# Fitting a nanobody to the ribonuclease P protein

The target is the protein component of bacterial ribonuclease P. Its binding site mixes arginines, glutamates and histidines with leucines and phenylalanines, so a binder has to cover nonpolar surface without burying polar groups that have no partner. The binder here is a nanobody of 119 residues. Every structure and every effect on binding below is computed, not measured.

Target sequence: MTGSRIPPDEARGGNCERLLPGERLRRRADYLRCYRTGRRRHGAFAILYFVPNQLGHPRIGITASRKVGKAVARQKLKRRIREIYRRWKDRGKLPALDLVIHLKPEARGADFQAFQAELLHLFSGLLHRRERAG

Starting nanobody: QVKLQESGGGLVQPGGSLRLSCASSVPIFRFYSMGWYRQAPGKQRELVAGITSDGTTNYADSVKGRFTISRDDAKNTVFLQMNSLTTEDTAVYYCNAFRYTGGTAYDYWGQGTQVTVSS

Numbering is sequential along each chain and follows no antibody scheme. All substitutions are in the binder, and each trial is built on and compared with the best design so far.

## CDR2 and CDR3

Trial 1 changes isoleucine 51 to serine, serine 53 to tryptophan, tyrosine 59 to valine and tyrosine 100 to methionine. Computed binding goes down sharply. In the starting design, Ser53 hydrogen-bonds to target Arg129 and Tyr100 rests against target Phe50, Leu97 and Leu126, while Ile51 and Tyr59 only graze the surface. The variant has no reliable pose. Losing the aromatic ring may matter, but the four effects cannot be separated.

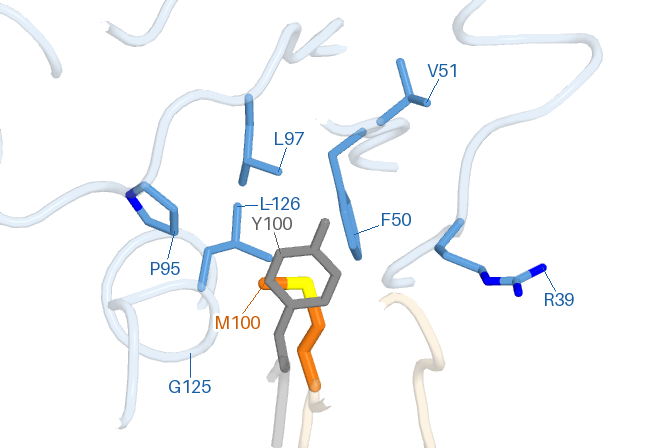
Tyrosine 100 to methionine near target Phe50, Leu97 and Leu126, with the old side chain gray, the new one orange and target residues blue. Dashes in these pictures mark polar contacts in a single prediction; only those that persist from model to model count as bonds in the text.

Trial 2 changes serine 53 to tyrosine, asparagine 58 to phenylalanine, phenylalanine 98 to histidine and glycine 103 to arginine. Predicted affinity is far lower. Beforehand, Phe98 lies against target Arg41, Gly125 and Leu126, and Ser53, Asn58 and Gly103 hydrogen-bond to target Arg129, Ala117 and Arg39, respectively. The variant cannot be placed with confidence, which leaves the cause open.

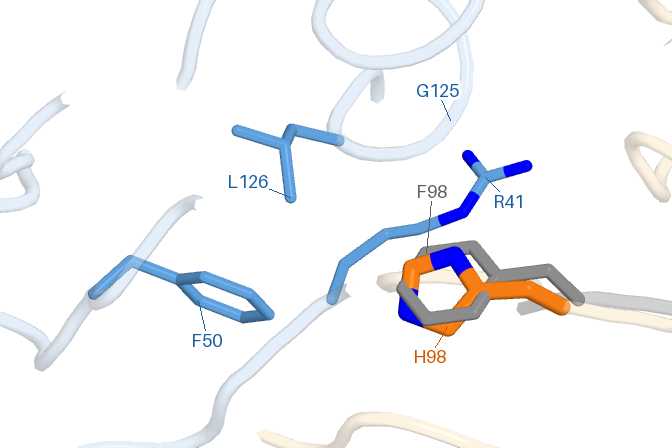
Phenylalanine 98 to histidine near target Arg41, Gly125 and Leu126.

## CDR1 and the target's C-terminal tail

Trial 3, arginine 30 to threonine, is predicted to weaken binding. A salt bridge to target Glu131 gives way to a backbone hydrogen bond with target Arg129, which binder Phe31 now also touches. Binder Asn58 loses its bond to the backbone of target Ala117. The new contacts apparently do not repay these losses.

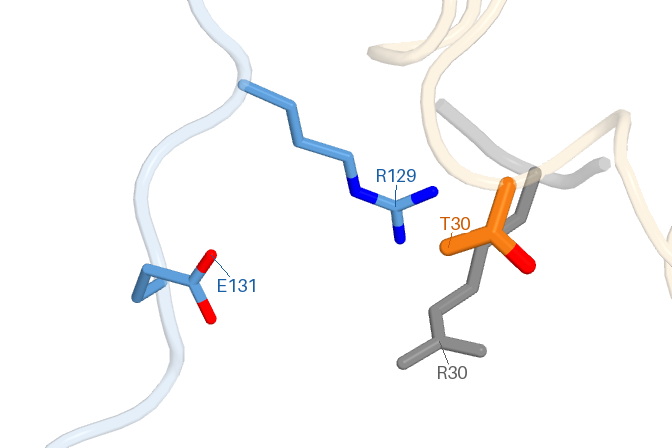
Arginine 30 to threonine beside target Arg129 and Glu131.

Trial 4 changes arginine 30 to serine, phenylalanine 31 to histidine, serine 53 to isoleucine and threonine 101 to aspartate. Computed binding goes up, and this becomes the best design so far. Positions 30 and 31 let go of target Glu131, so that salt bridge is evidently dispensable in this combination. Ile53 trades the bond with target Arg129 for contact with His128, and position 101, previously unengaged, makes a backbone hydrogen bond with Arg129. The binder may hold the tail better this way, though no single substitution can take the credit.

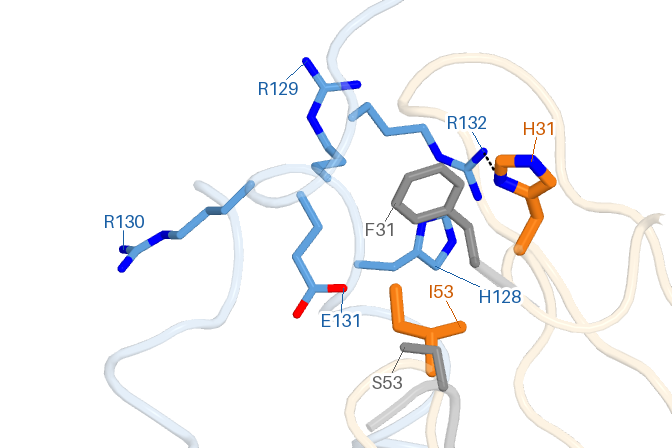
Phenylalanine 31 to histidine and serine 53 to isoleucine near target His128, Arg129 and Glu131.

## CDR3 along the target's strands

With threonine 104 to asparagine in trial 5, predicted affinity is higher, and the substitution is kept. Threonine only brushes target Arg39, whereas asparagine hydrogen-bonds to it. The amide reaches farther and offers an oxygen suited to arginine's donors, which plausibly explains the gain.

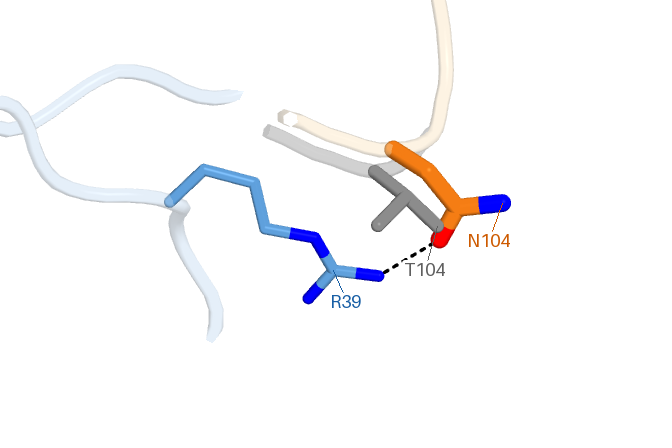
Threonine 104 to asparagine beside target Arg39.

Trial 6, phenylalanine 98 to leucine, is predicted to weaken binding greatly. The ring sits against target Arg41, Gly125 and Leu126, and with leucine no dependable pose emerges. The smaller side chain may fit poorly in this background, but there are no new contacts to check that against.

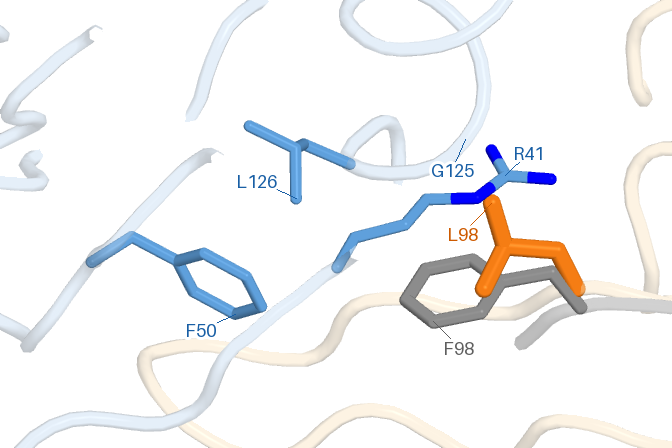
Phenylalanine 98 to leucine, laid onto the earlier design's pose, near target Arg41, Gly125 and Leu126.

Trial 7 changes serine 33 to asparagine, isoleucine 53 to leucine, tyrosine 100 to phenylalanine and asparagine 104 to arginine. Computed binding goes down steeply. Asn33 gains hydrogen bonds to target Ser124, but Leu53 withdraws from target His128 and Arg129. Phe100 keeps the nonpolar patch while losing His128. Arg104 forfeits the bond to target Arg39 and brings a like charge toward it. These losses seem to outweigh the gain.

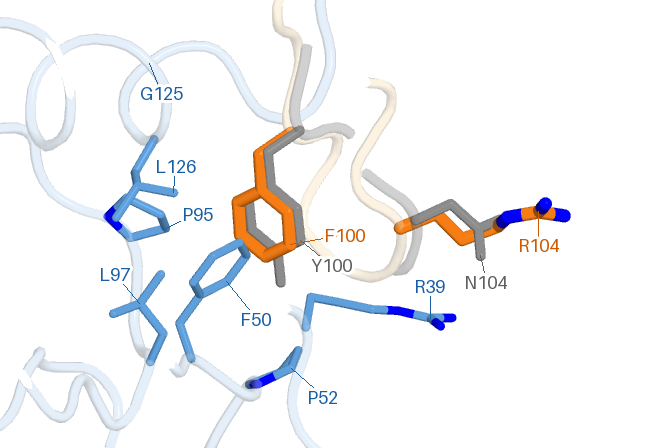
Tyrosine 100 to phenylalanine and asparagine 104 to arginine near target Arg39, Phe50, Leu97 and Leu126.

Trial 8 changes serine 33 to lysine, aspartate 54 to threonine, phenylalanine 98 to threonine and glycine 103 to arginine. Predicted affinity is much lower. The binder adopts a different pose, in which positions 33, 54 and 98 have no lasting partner. Position 103 leaves target Arg39 for the backbone of Arg36, Gly38 and Arg40, with its charge close to that of Arg40. These new bonds apparently cannot replace the original fit.

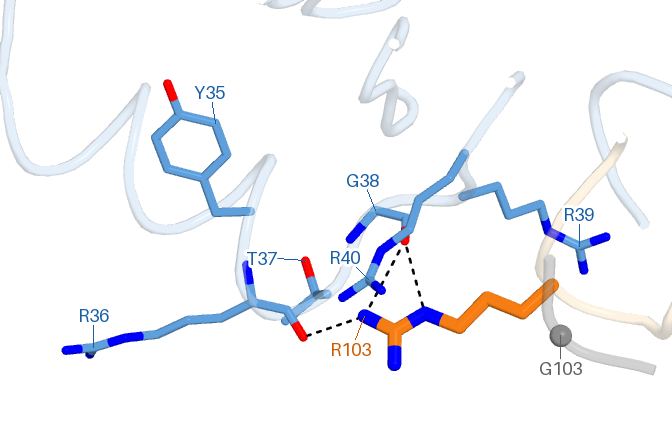
Glycine 103 to arginine near target Arg36, Gly38 and Arg40, with the old binder laid onto the new pose.

## The target's last helix and its neighbours

In trial 9, asparagine 58 to aspartate and glycine 102 to alanine together lower computed binding. Asp58 loses the hydrogen bond to the backbone of target Ala117, probably because a carboxylate cannot donate to a carbonyl. Ala102 gives up glycine's light touch on target Pro52 and His128. Binder Ala105 gains contact with target Phe50, evidently too little to compensate.

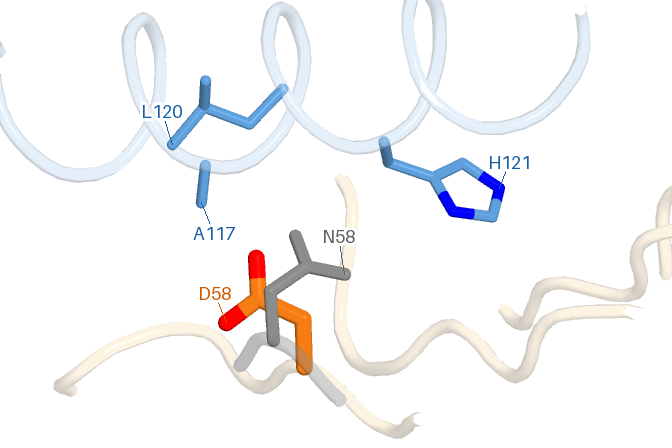
Asparagine 58 to aspartate near target Ala117, Leu120 and His121.

Trial 10 pairs asparagine 58 to aspartate with phenylalanine 98 to leucine. Predicted affinity is about the same, and neither is kept. Leu98 stays against target Arg41 and Gly125 but exchanges Leu126 for His121 and Leu122, while binder Ser33 gains hydrogen bonds to target Ser124. In return, binder positions 58, 53 and 96 lose their holds on target Ala117, His128 and Arg41, respectively. The contacts do not explain why leucine is tolerated here and not in trial 6.

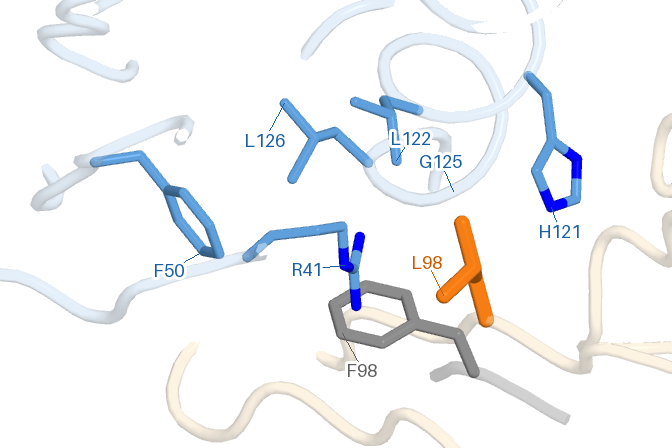
Phenylalanine 98 to leucine near target Arg41, His121, Leu122 and Gly125.

Trial 11 combines methionine 34 to phenylalanine with phenylalanine 98 to leucine. The pair is predicted to strengthen binding and gives the new best design so far. Leu98 again reaches target His121 and Leu122. Binder Ser33 bonds to the backbone of target Ser124 and binder Tyr37 to target Glu118, although binder Asn96 releases target Arg41. Phe34 is the only difference from trial 6, yet like methionine it hardly meets target His121. It may act indirectly, by supporting the loops around Leu98.

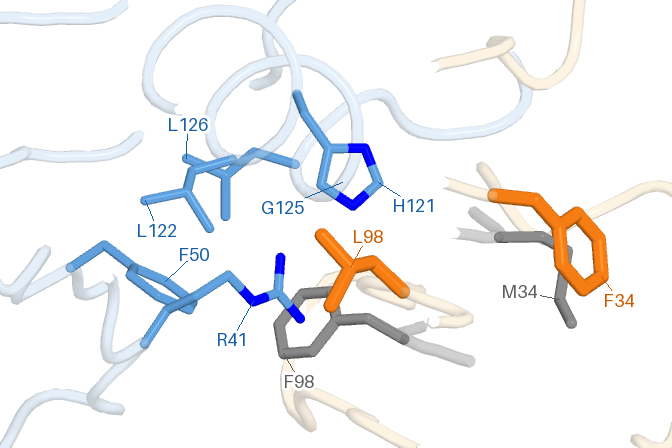
Phenylalanine 98 to leucine and methionine 34 to phenylalanine near target Arg41, His121 and Leu122.

Trial 12 changes leucine 98 to lysine and asparagine 104 to phenylalanine. Computed binding goes down by a wide margin, and no credible pose remains. Lysine would put a positive charge beside target Arg41 and Leu122, and a phenyl ring cannot keep the hydrogen bond to target Arg39. Either could be responsible.

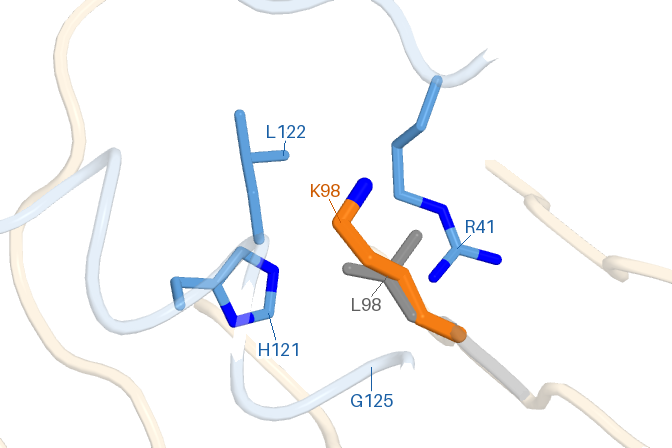
Leucine 98 to lysine, laid onto the earlier design's pose, near target Arg41, His121 and Leu122.

For leucine 98 to histidine in trial 13, predicted affinity is far lower. His98 keeps target Arg41 and Gly125 but loses His121 and Leu122. Binder Asn96 regains Arg41, while binder Ser33 and Tyr37 lose their bonds to the helix. A polar ring seems a poor match for this partly nonpolar spot.

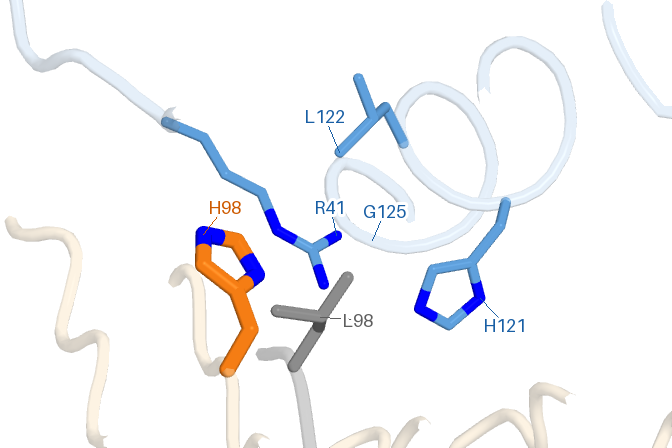
Leucine 98 to histidine near target Arg41, His121, Leu122 and Gly125.

Trial 14, asparagine 58 to phenylalanine, leaves computed binding essentially level and is not carried forward. The backbone bond to target Ala117 disappears, but the ring retains Leu120 and adds His121. Extra packing appears to offset the lost bond.

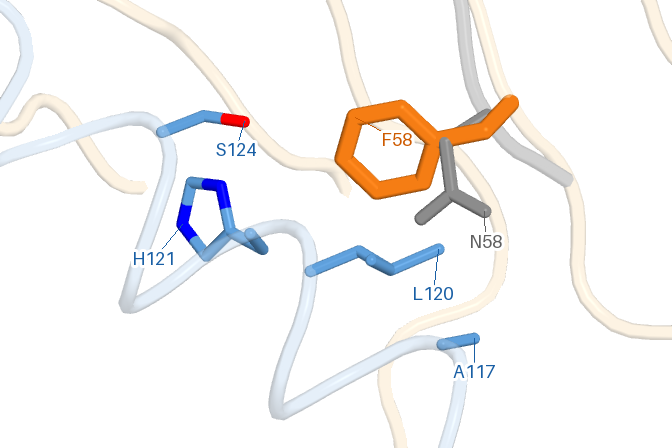
Asparagine 58 to phenylalanine near target Ala117, Leu120 and His121.

## The rim of the interface

Trial 15 changes asparagine 104 to glutamate and tyrosine 106 to arginine, which is predicted to weaken binding severely. Both positions disengage, losing hydrogen bonds to target Arg39 and Arg41. The pose shifts, and binder Ser33 and Asn58 lose their bonds to the helix. Glutamate might seem a natural partner for Arg39, but no salt bridge forms in this pairing.

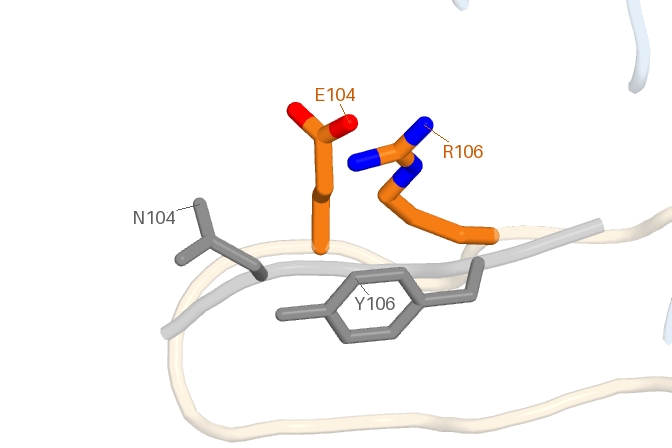
Tyrosine 106 to arginine and asparagine 104 to glutamate, with the old binder laid onto the new pose.

After tyrosine 59 to asparagine in trial 16, predicted affinity is practically unchanged, and tyrosine stays. It only skims target Ala117 and asparagine has no regular partner, so the position probably contributes little.

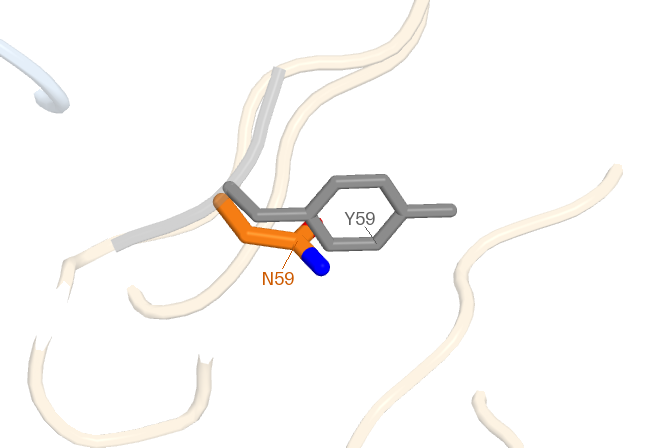
Tyrosine 59 to asparagine, with no target residue close enough to draw.

Trial 17 changes serine 33 to aspartate, threonine 56 to leucine, aspartate 101 to glutamine and glycine 103 to asparagine. Computed binding goes down heavily. Beforehand, Ser33 and Gly103 hydrogen-bond to target Ser124 and Arg39, Thr56 touches target Lys89, and Asp101 grazes target His128. The variant's placement is too uncertain to show which change matters.

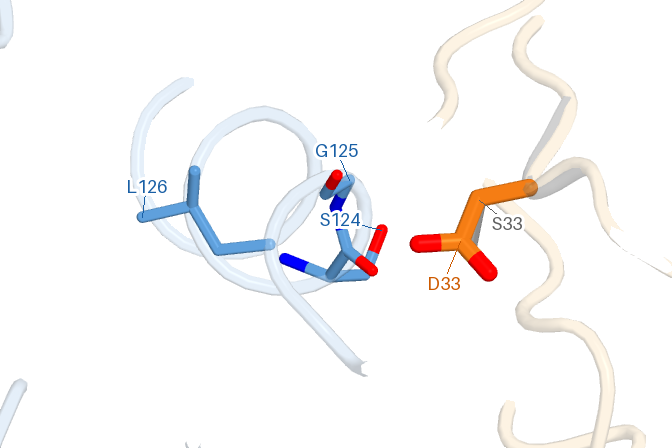
Serine 33 to aspartate, laid onto the earlier design's pose, near target Ser124, Gly125 and Leu126.

## What the target wants

The best design overall comes from trial 11, with Ser30, His31, Phe34, Ile53, Leu98, Asp101 and Asn104 as its substitutions. Its predicted affinity is far higher than the starting design's, and its interface is modelled with confidence.

Final nanobody: QVKLQESGGGLVQPGGSLRLSCASSVPIFSHYSFGWYRQAPGKQRELVAGITIDGTTNYADSVKGRFTISRDDAKNTVFLQMNSLTTEDTAVYYCNALRYDGGNAYDYWGQGTQVTVSS

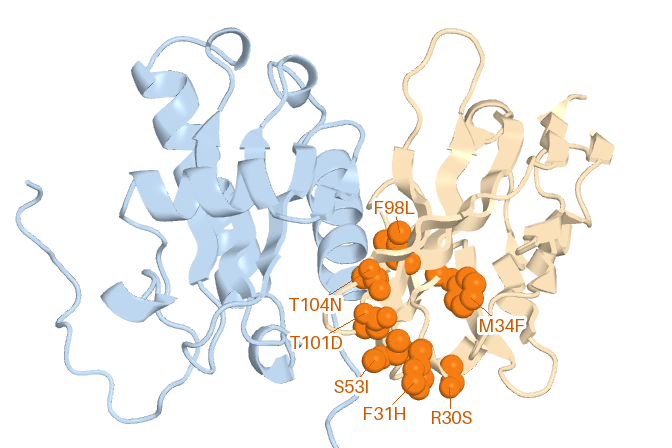
The final complex, with the target pale blue, the binder pale orange and side chains that differ from the start as orange spheres.

The predictions favor a nonpolar centre in CDR3. Binder Tyr100 covers target Phe50, Pro95, Leu97 and Leu126, and binder Leu98 meets target Arg41, His121, Leu122 and Gly125. Leucine there is favored together with Phe34, not alone. Polar or charged residues at 98 fare badly throughout, although only histidine is tested singly.

Around that centre, the predictions favor neutral hydrogen-bonding groups: binder Asn104 for target Arg39, Ser33 for target Ser124 and Tyr37 for target Glu118. Binder Gly103, Arg99 and Tyr106 hold target Arg39 and Arg41 through backbone bonds. In CDR2, Ile53 supplies a nonpolar contact with target Leu127 and Asp54 a salt bridge with target Lys93. Position 58 accepts an amide or a phenyl ring, and position 59 tolerates a smaller side chain.

The predictions discourage placing positive charge near the target's arginines and replacing Ser33, Tyr100 or Gly103, though that evidence comes from trials with several substitutions at once.